# Redesigning an antibody Fv against the Francisella tularensis S1 RNA-binding domain-containing protein

Target sequence (residues unprefixed): ALSMKQLSEDPFKNFINIHPKGSLVTGKVTKVQDNGAVVMLDEDNNIDGFIRISEISAEHTKDVRDELSEGQQVEARIINIDAKKRRNTLS

Starting Fv (heavy chain H:, light chain L:, each numbered sequentially): VH: EVQLLESGGGLVQPGGSLRLSCAVSGITSNIGKMNWVRQAPGKGLEWIGIIRPSGRTNYATWAKGRFTISRDNSKNTVYLQMNSLRAEDTAVYYCARNNTIRLKSEAMALWGQGTLVTVSS VL: DIQMTQSPSSVSASVGDRVTITCQSSPSISDYGLSWYQQKPGKAPKLLIYEASSLESGVPSRFSGSGSGTDFTLTISSLQPEDFATYYCGGYDSSTRTSTFGGGTKVEIK

A model of the two together, with the target as the first chain:
């Protein structure tokens, strides 16, 4: 097991330990793109997630901006974790 | 705390026009999805239309052509332009905002107190 | 525009009674599009249930929603004096991006 000091040195791994796959998290939309939206999950550690366009409404939408905008707080579930890219995929 | 306040209601003659306003206060982001809903005296709720963050609008079939929803993001205000008014348009007009945290929900989580429009000759 | 048929149009009940109100959509709708509202005289509507069965924050647990597709139900498990109000369902049709309210149910406390 890692020492207490070693555990605190990787904020991405610490975030995943606290908020594993399947967890509900709250974040702020920082960027709206054609294929989805970037959501800031931990501003201090610069940990974000991505909501794909297919996950933004109950039906398929053609325009992400019909459903949300930058600055909006959203609640989403972590559905995938990419440790190499240090990116969470959200629903 | 977010609050909605409608204004612009009053007495208008048949065939006339009126523009209602819905001022949104207490927000830290954009207005979100905003609806107009009306209620004739003693009657039920009737949905008029919605304006989305993109500015795109959708209307009940009966409202198309006579009612137009617009907004001014710099003033955090949504408008309902009503034209060719008739007696049956007499109602309290509400604005209502969808929840902004729950993305897939289309429920109208926050309502204003309404503004009365009376169409009378 | 979708049609939302709500029944009954009114009900008279005693404190403590179970009250059931139904909405039928034509055509069917997603659970995400079904909501229930309470309106007291002289007041704006208040959201009770979103996504067919999810309880809005601050709403007493005696309110519950159920159903899917075409048939939806609001239940008040034990009617309280403050529940005197008119209740509306709201349906959202994602294919047309439009909403419709049911005709309402007036609940009167005897």
């Amino acid at each position: 097991a890692l020492s207490m000091k070693q555990l605190s040195e990787d904020p991405f791994k610490n975030f995943i330990n606290i908020h594993p796959k399947g967890s509900l998290v709250t974040g702020k939309v920082t960027k709206v793109q054609d294929n989805g939206a970037v959501v800031m999950l931990d501003e201090d550690n610069n940990i974000d997630g991505f909501i794909r366009i297919s996950e933004i409404s109950a039906e398929h939408t053609k325009d992400v901006r019909d459903e949300l905008s930058e600055g909006q707080q959203v609640e989403a579930r972590i559905i995938n974790i990419d440790a190499k890219k240090r990116r969470n995929t959200l629903s | 705390e977010v609050q909605l306040l409608e204004s612009g209601g009053g007495l208008v003659q048949p065939g006339g026009s009126l523009r209602l306003s819905c001022a949104v206060s207490g927000i830290t982001s954009n207005i979100g999805k905003m609806n107009w809903v009306r209620q004739a005296p003693g009657k039920g709720l009737e949905w008029i239309g919605i304006i989305r963050p993109s500015g795109r609008t959708n209307y009940a079939t009966w409202a198309k052509g006579r009612f137009t929803i617009s907004r001014d993001n710099s003033k955090n205000t949504v408008y309902l332009q009503m034209n060719s008014l008739r007696a049956e348009d007499t109602a309290v007009y509400y604005c209502a905002r969808n929840n902004t945290i729950r993305l897939k929900s289309e429920a109208m989580a926050l309502w204003g107190q309404g503004t009365l429009v009376t169409v009378s000759s | 525009d979708i049609q939302m048929t709500q029944s009954p149009s009114s009900v008279s009940a005693s404190v403590g009674d179970r009250v059931t109100i139904t909405c039928q959509s034509s055509p069917s709708i997603s659970d995400y599009g079904l909501s229930w509202y309470q309106q007291k005289p002289g007041k704006a509507p208040k959201l009770l249930i979103y996504e067919a069965s999810s309880l809005e924050s601050g709403v007493p647990s005696r309110f519950s929603g159920s159903g899917s597709g075409t048939d939806f139900t609001l239940t008040i498990s034990s009617l309280q004096p403050e529940d005197f109000a008119t209740y509306y369902c709201g349906g959202y049709d994602s294919s047309t991006r439009t909403s419709t309210f049911g005709g309402g149910t007036k609940v009167e406390i005897k």

Nothing here was measured; all structures and outcomes are computed predictions.

## H:R52->Y

Would H:R52->Y be a gain or a loss for binding?

Result: A large predicted loss. H:R52 forms a salt bridge with target E67 and hydrogen-bonds to the D66 backbone. With tyrosine, no reliable complex emerges, suggesting that this acidic patch needs arginine's charge or reach. The starting design remains the baseline, the best design so far.

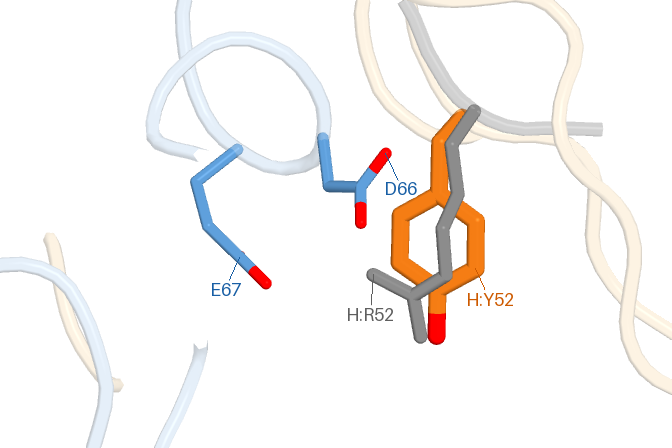
H:R52->Y beside target D66 and E67, with the old side chain gray, the new one orange and target residues blue. Dashes in these pictures mark polar contacts in a single prediction; the text counts only contacts that most of the models share.

## H:I101->V

True or false: H:I101->V would boost affinity.

Result: False; predicted affinity stays about level. Like isoleucine, valine rests against target strand residues Q73, V74 and E75 and makes a backbone hydrogen bond with E75. The extra methyl group seems dispensable, but the baseline keeps isoleucine.

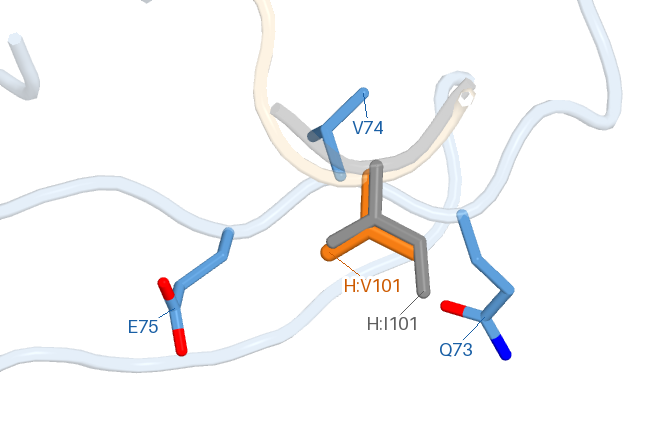
H:I101->V beside target Q73, V74 and E75.

## H:S54->K / L:R97->F

Would you keep the H:S54->K / L:R97->F variant or drop it?

Result: Drop it; predicted binding suffers badly. H:S54 hydrogen-bonds to target R65 and D66, while L:R97 forms salt bridges with D66 and E67. The variant cannot be placed confidently. Crowding by lysine or loss of the arginine's charge could be responsible.

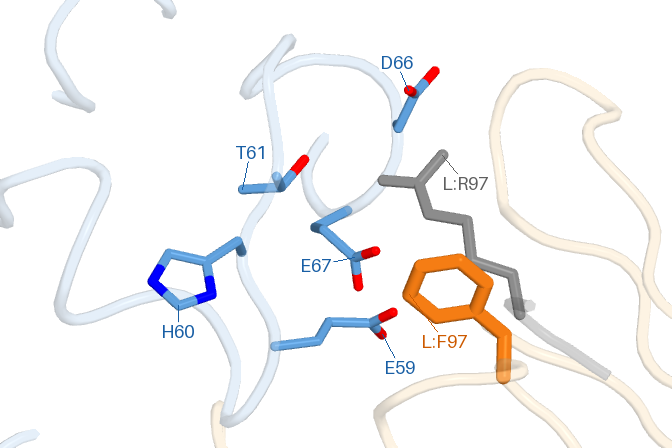
L:R97->F beside target E59, T61, D66 and E67.

## H:A107->D

Would H:A107->D be a gain or a loss?

Result: A predicted gain. Neither residue touches the target steadily. Elsewhere, H:L103 trades target L68 for I51, H:N30 loses its hydrogen bond to S69, and H:T100 stops packing against Q72. These shifts do not clearly explain the gain. The replacement joins the baseline.

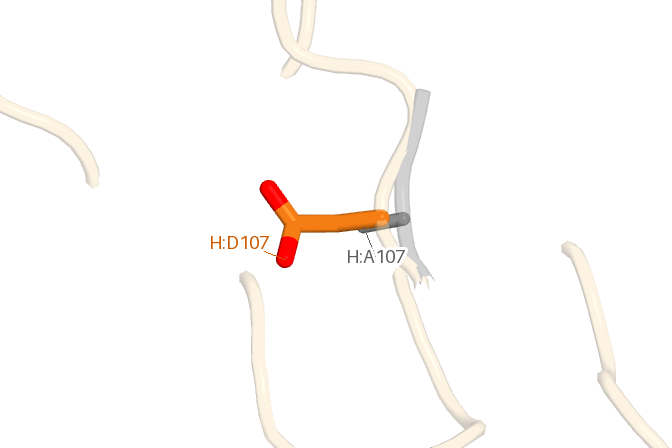
H:A107->D, with no target residue near enough to draw.

## H:R56->H

True or false: H:R56->H would strengthen binding.

Result: False; modelled binding hardly moves. Salt bridges to target D63 and D66 give way to a hydrogen bond with D66, and the side chain still lies against D66. That appears to be an adequate substitute. The baseline retains arginine.

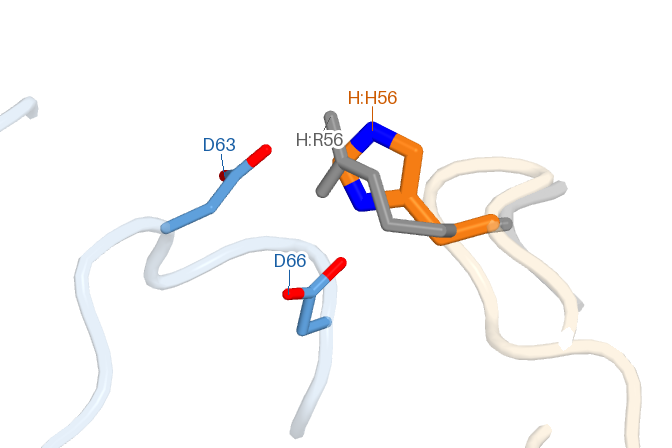
H:R56->H beside target D63 and D66.

## H:P53->L

Would you keep or drop the H:P53->L variant?

Result: Drop it; binding is expected to suffer. Proline sits against target D66 and L68. Leucine adds contact with E67 and a backbone hydrogen bond to D66, but H:R52 loses its bond to that backbone and L:R97 its bond to T61. Proline's rigidity may matter more than the added contacts.

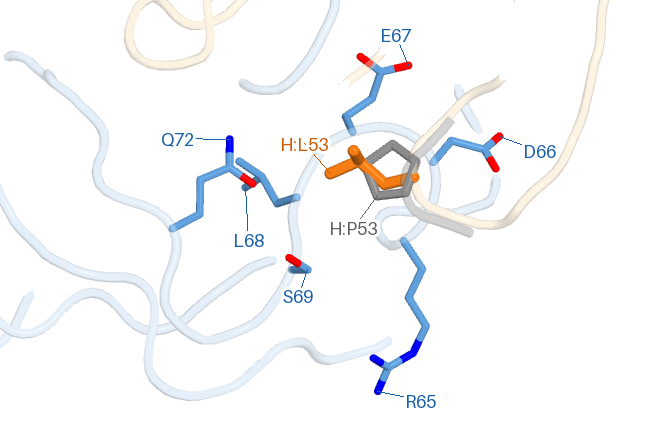
H:P53->L beside target D66, E67 and L68.

## H:I101->D / H:L103->R

Would H:I101->D / H:L103->R be a gain or a loss?

Result: A large computed loss. In the baseline, H:I101 covers target V74 and E75, and H:L103 touches I51 and V74. The variant finds no convincing binding position, plausibly because burying charges against this largely hydrophobic surface is costly. Neither replacement is kept.

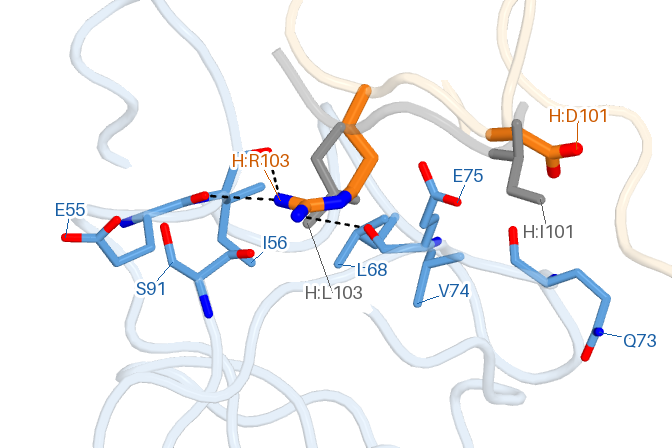
H:I101->D / H:L103->R near target I56, L68, V74 and E75.

## H:P53->A / L:S95->I

True or false: H:P53->A / L:S95->I would raise affinity.

Result: False; predicted affinity goes down. Alanine gives up proline's packing on target D66 and L68, instead touching E67 and bonding to the D66 backbone. L:S95 only grazes E59, and isoleucine makes no lasting contact. Losing proline is again a possible cause, though the replacements are not separated. The baseline stands.

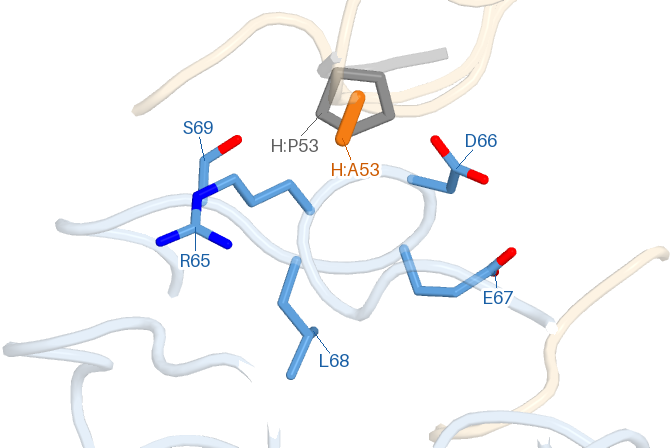
H:P53->A beside target D66, E67 and L68.

## H:L103->Y

Would you keep or drop the H:L103->Y variant?

Result: Keep it; predicted binding improves. Leucine touches target I51 and V74, whereas tyrosine also reaches I56, L68 and S91. Its ring probably fills this hydrophobic patch more completely. Next door, H:K104 leaves E55 and S57 and hydrogen-bonds to S91. This becomes the baseline.

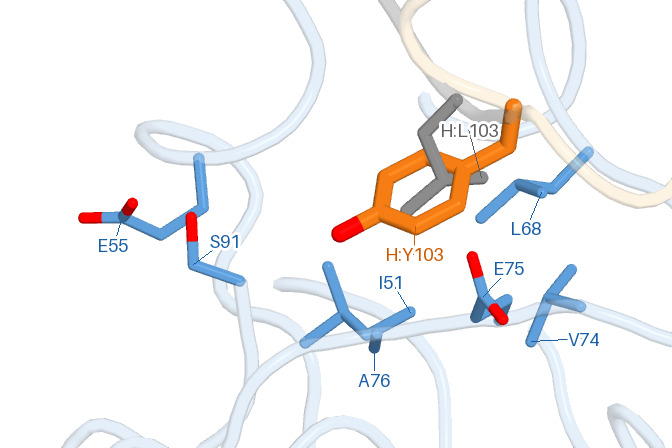
H:L103->Y among target I51, L68, V74 and S91.

## H:Y103->T / L:R97->K

Would H:Y103->T / L:R97->K be a gain or a loss?

Result: A severe predicted loss, with no dependable model of the complex. Threonine is probably too short to span the patch tyrosine covers. Lysine preserves the positive charge but may not reproduce arginine's bridges to target D66 and E67. Either could be responsible, and both are discarded.

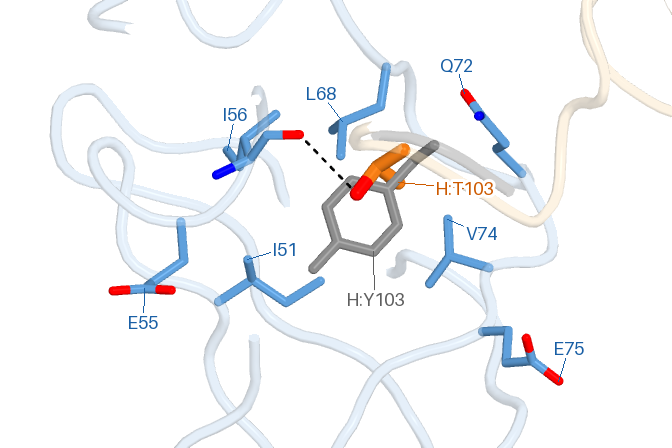
H:Y103->T among target I51, I56, L68 and V74.

## H:S54->G / H:Y103->A

True or false: H:S54->G / H:Y103->A would boost affinity.

Result: False; computed affinity falls sharply, and the Fv's placement becomes uncertain. Glycine removes the hydroxyl that bonds to target D66, and alanine removes the ring covering I51, I56, L68 and V74. Their separate costs are unknown. The baseline is unchanged.

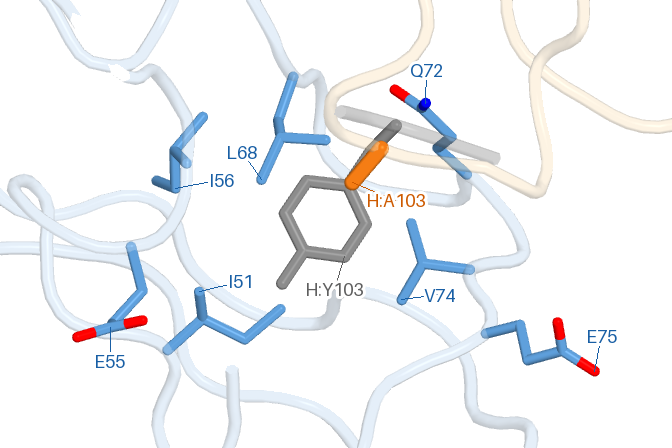
H:Y103->A among target I51, I56, L68 and V74.

## H:R56->H alongside H:Y103

Would you keep or drop H:R56->H now that the baseline carries H:Y103?

Result: Either way; predicted binding barely shifts. Histidine again exchanges the salt bridges with target D63 and D66 for a hydrogen bond to D66, suggesting that a full positive charge is optional here. Arginine stays.

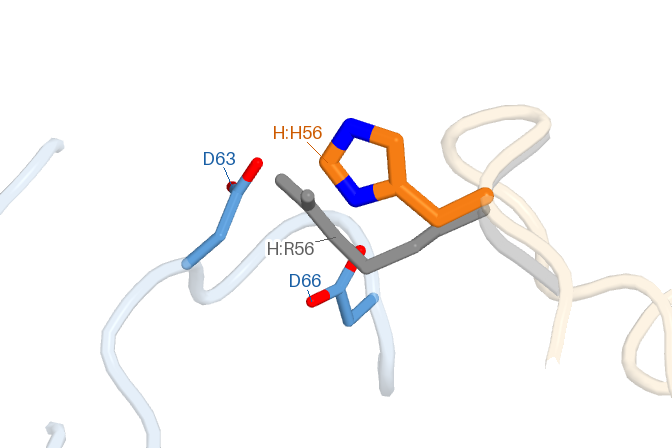
H:R56->H near target D63 and D66.

## H:E106->K / L:S94->G

Would H:E106->K / L:S94->G be a gain or a loss?

Result: A predicted gain. H:E106 places a negative charge near target E67, whereas lysine forms salt bridges with E59 and E67 and a hydrogen bond to S57. Glycine gives up most of L:S94's contact with E59, which L:Y92 and L:R97 now engage. Turning repulsion into attraction is a plausible explanation, but neither replacement is tested alone. Both enter the baseline.

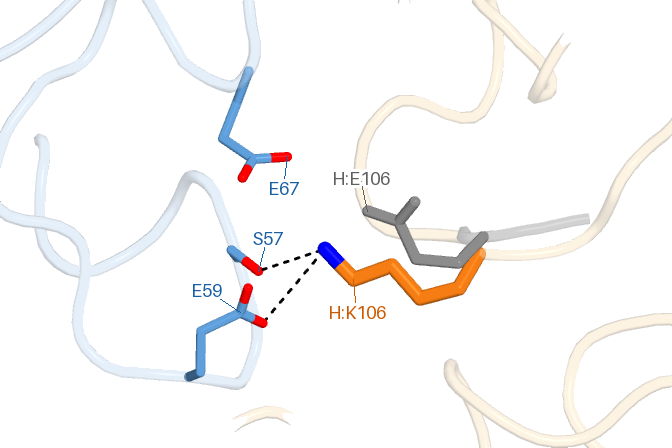
H:E106->K beside target S57, E59 and E67.

## H:R56->I / L:G94->T

True or false: H:R56->I / L:G94->T would increase affinity.

Result: False; modelled affinity drops. Isoleucine loses the salt bridges to target D63 and D66 and only brushes D66, while threonine restores packing against E59. Unlike histidine, isoleucine has no polar group to offer D66, which may explain the loss, though threonine could contribute. Neither is carried forward.

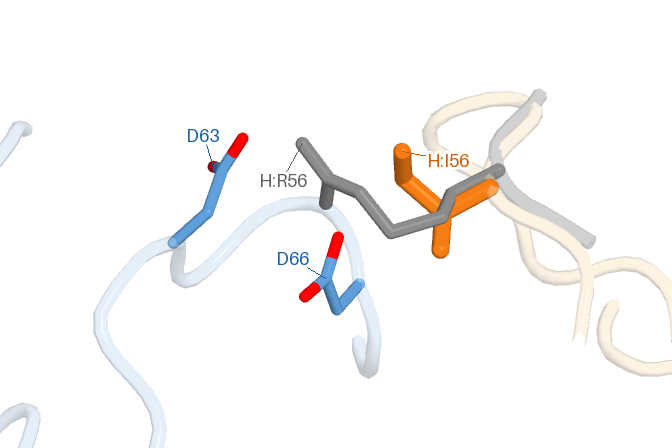
H:R56->I beside target D63 and D66.

## H:S54->N

Would you keep or drop the H:S54->N variant?

Result: Either way; expected binding is about the same. Asparagine preserves serine's hydrogen bonds and packing with target R65 and D66. It adds a bond to D63, perhaps worth little in competition with water. The baseline keeps serine.

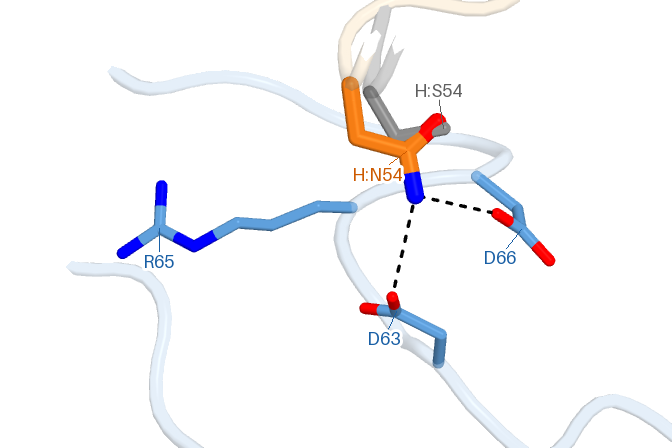
H:S54->N beside target D63, R65 and D66.

## H:K104->V

Would H:K104->V be a gain or a loss?

Result: A large predicted loss. Lysine lies along target I56 and hydrogen-bonds to S91. Short, branched valine lacks both that reach and the amino group, which may be why no trustworthy complex forms. Lysine stays.

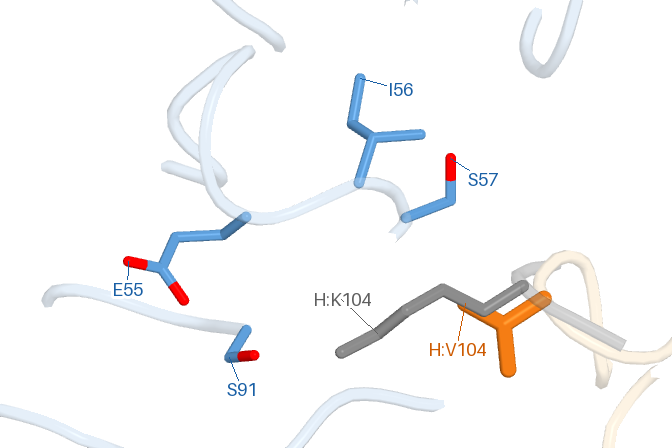
H:K104->V near target E55, I56, S57 and S91.

## H:Y103->L / H:K104->R

True or false: H:Y103->L / H:K104->R would boost affinity.

Result: False; predicted affinity falls steeply. Leucine retains target I51 and V74 but loses I56 and L68. Arginine abandons lysine's contacts with I56 and S91 for a salt bridge and hydrogen bond to E55. Both positions thus release I56, and the new charge pair apparently cannot compensate. The baseline holds.

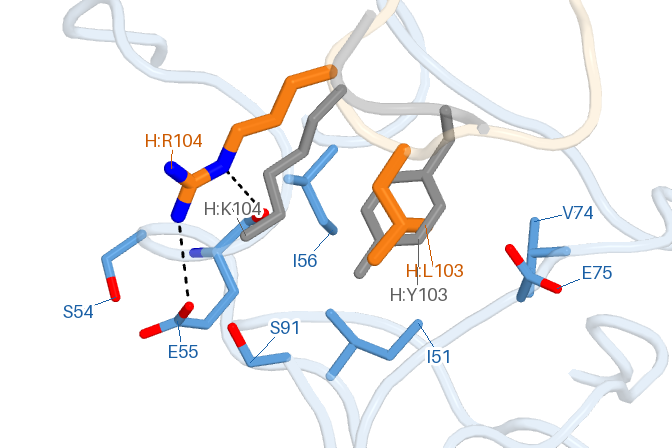
H:Y103->L / H:K104->R near target I51, E55, I56, V74 and S91.

## H:K104->H

Would you keep or drop the H:K104->H variant?

Result: Drop it; computed binding suffers. Histidine hydrogen-bonds to the backbone of target E55 but loses I56 and S91. Lysine's slender chain and terminal amine seem better suited to reaching both.

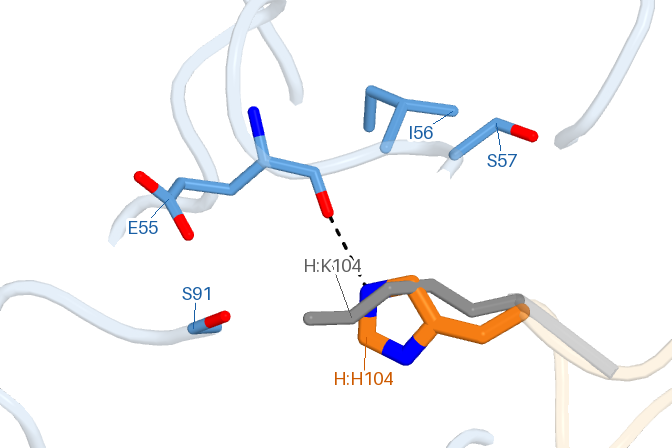
H:K104->H near target E55, I56, S57 and S91.

## The final design

The best design carries H:L103->Y / H:E106->K / H:A107->D / L:S94->G. It is predicted to bind far better than the starting Fv, with a confidently modelled interface.

Final sequence: VH: EVQLLESGGGLVQPGGSLRLSCAVSGITSNIGKMNWVRQAPGKGLEWIGIIRPSGRTNYATWAKGRFTISRDNSKNTVYLQMNSLRAEDTAVYYCARNNTIRYKSKDMALWGQGTLVTVSS VL: DIQMTQSPSSVSASVGDRVTITCQSSPSISDYGLSWYQQKPGKAPKLLIYEASSLESGVPSRFSGSGSGTDFTLTISSLQPEDFATYYCGGYDGSTRTSTFGGGTKVEIK

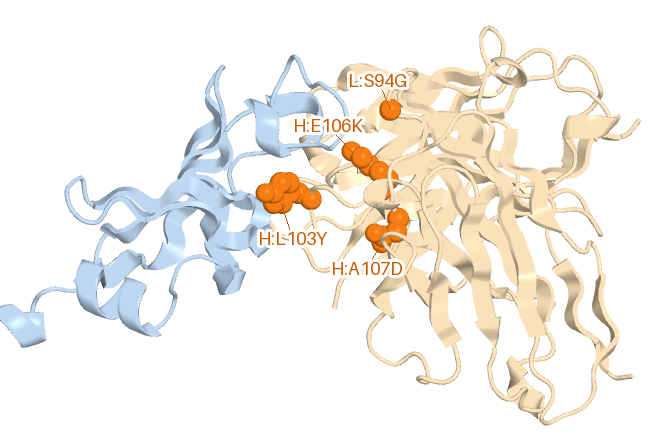
The final complex, with the target pale blue, the binder pale orange and side chains that differ from the start as orange spheres.

## What this target wants

The predictions favor positive and polar side chains around target E59, D63, D66 and E67, supplied by H:K33, H:R52, H:K106 and L:R97. Arginine or histidine serves at H:56, and serine or asparagine at H:54, with proline preferred at H:53.

For the hydrophobic surface of I51, I56, L68 and V74, they favor tyrosine at H:103, flanked by isoleucine or valine at H:101 and lysine at H:104. Aspartate at H:107 helps without steady contact.

The models argue against tyrosine at H:52, leucine at H:53, and valine or histidine at H:104. Paired replacements also suggest avoiding a smaller residue at H:103, charges at H:101 and H:103, a nonpolar residue at H:56, and an acid facing target E67.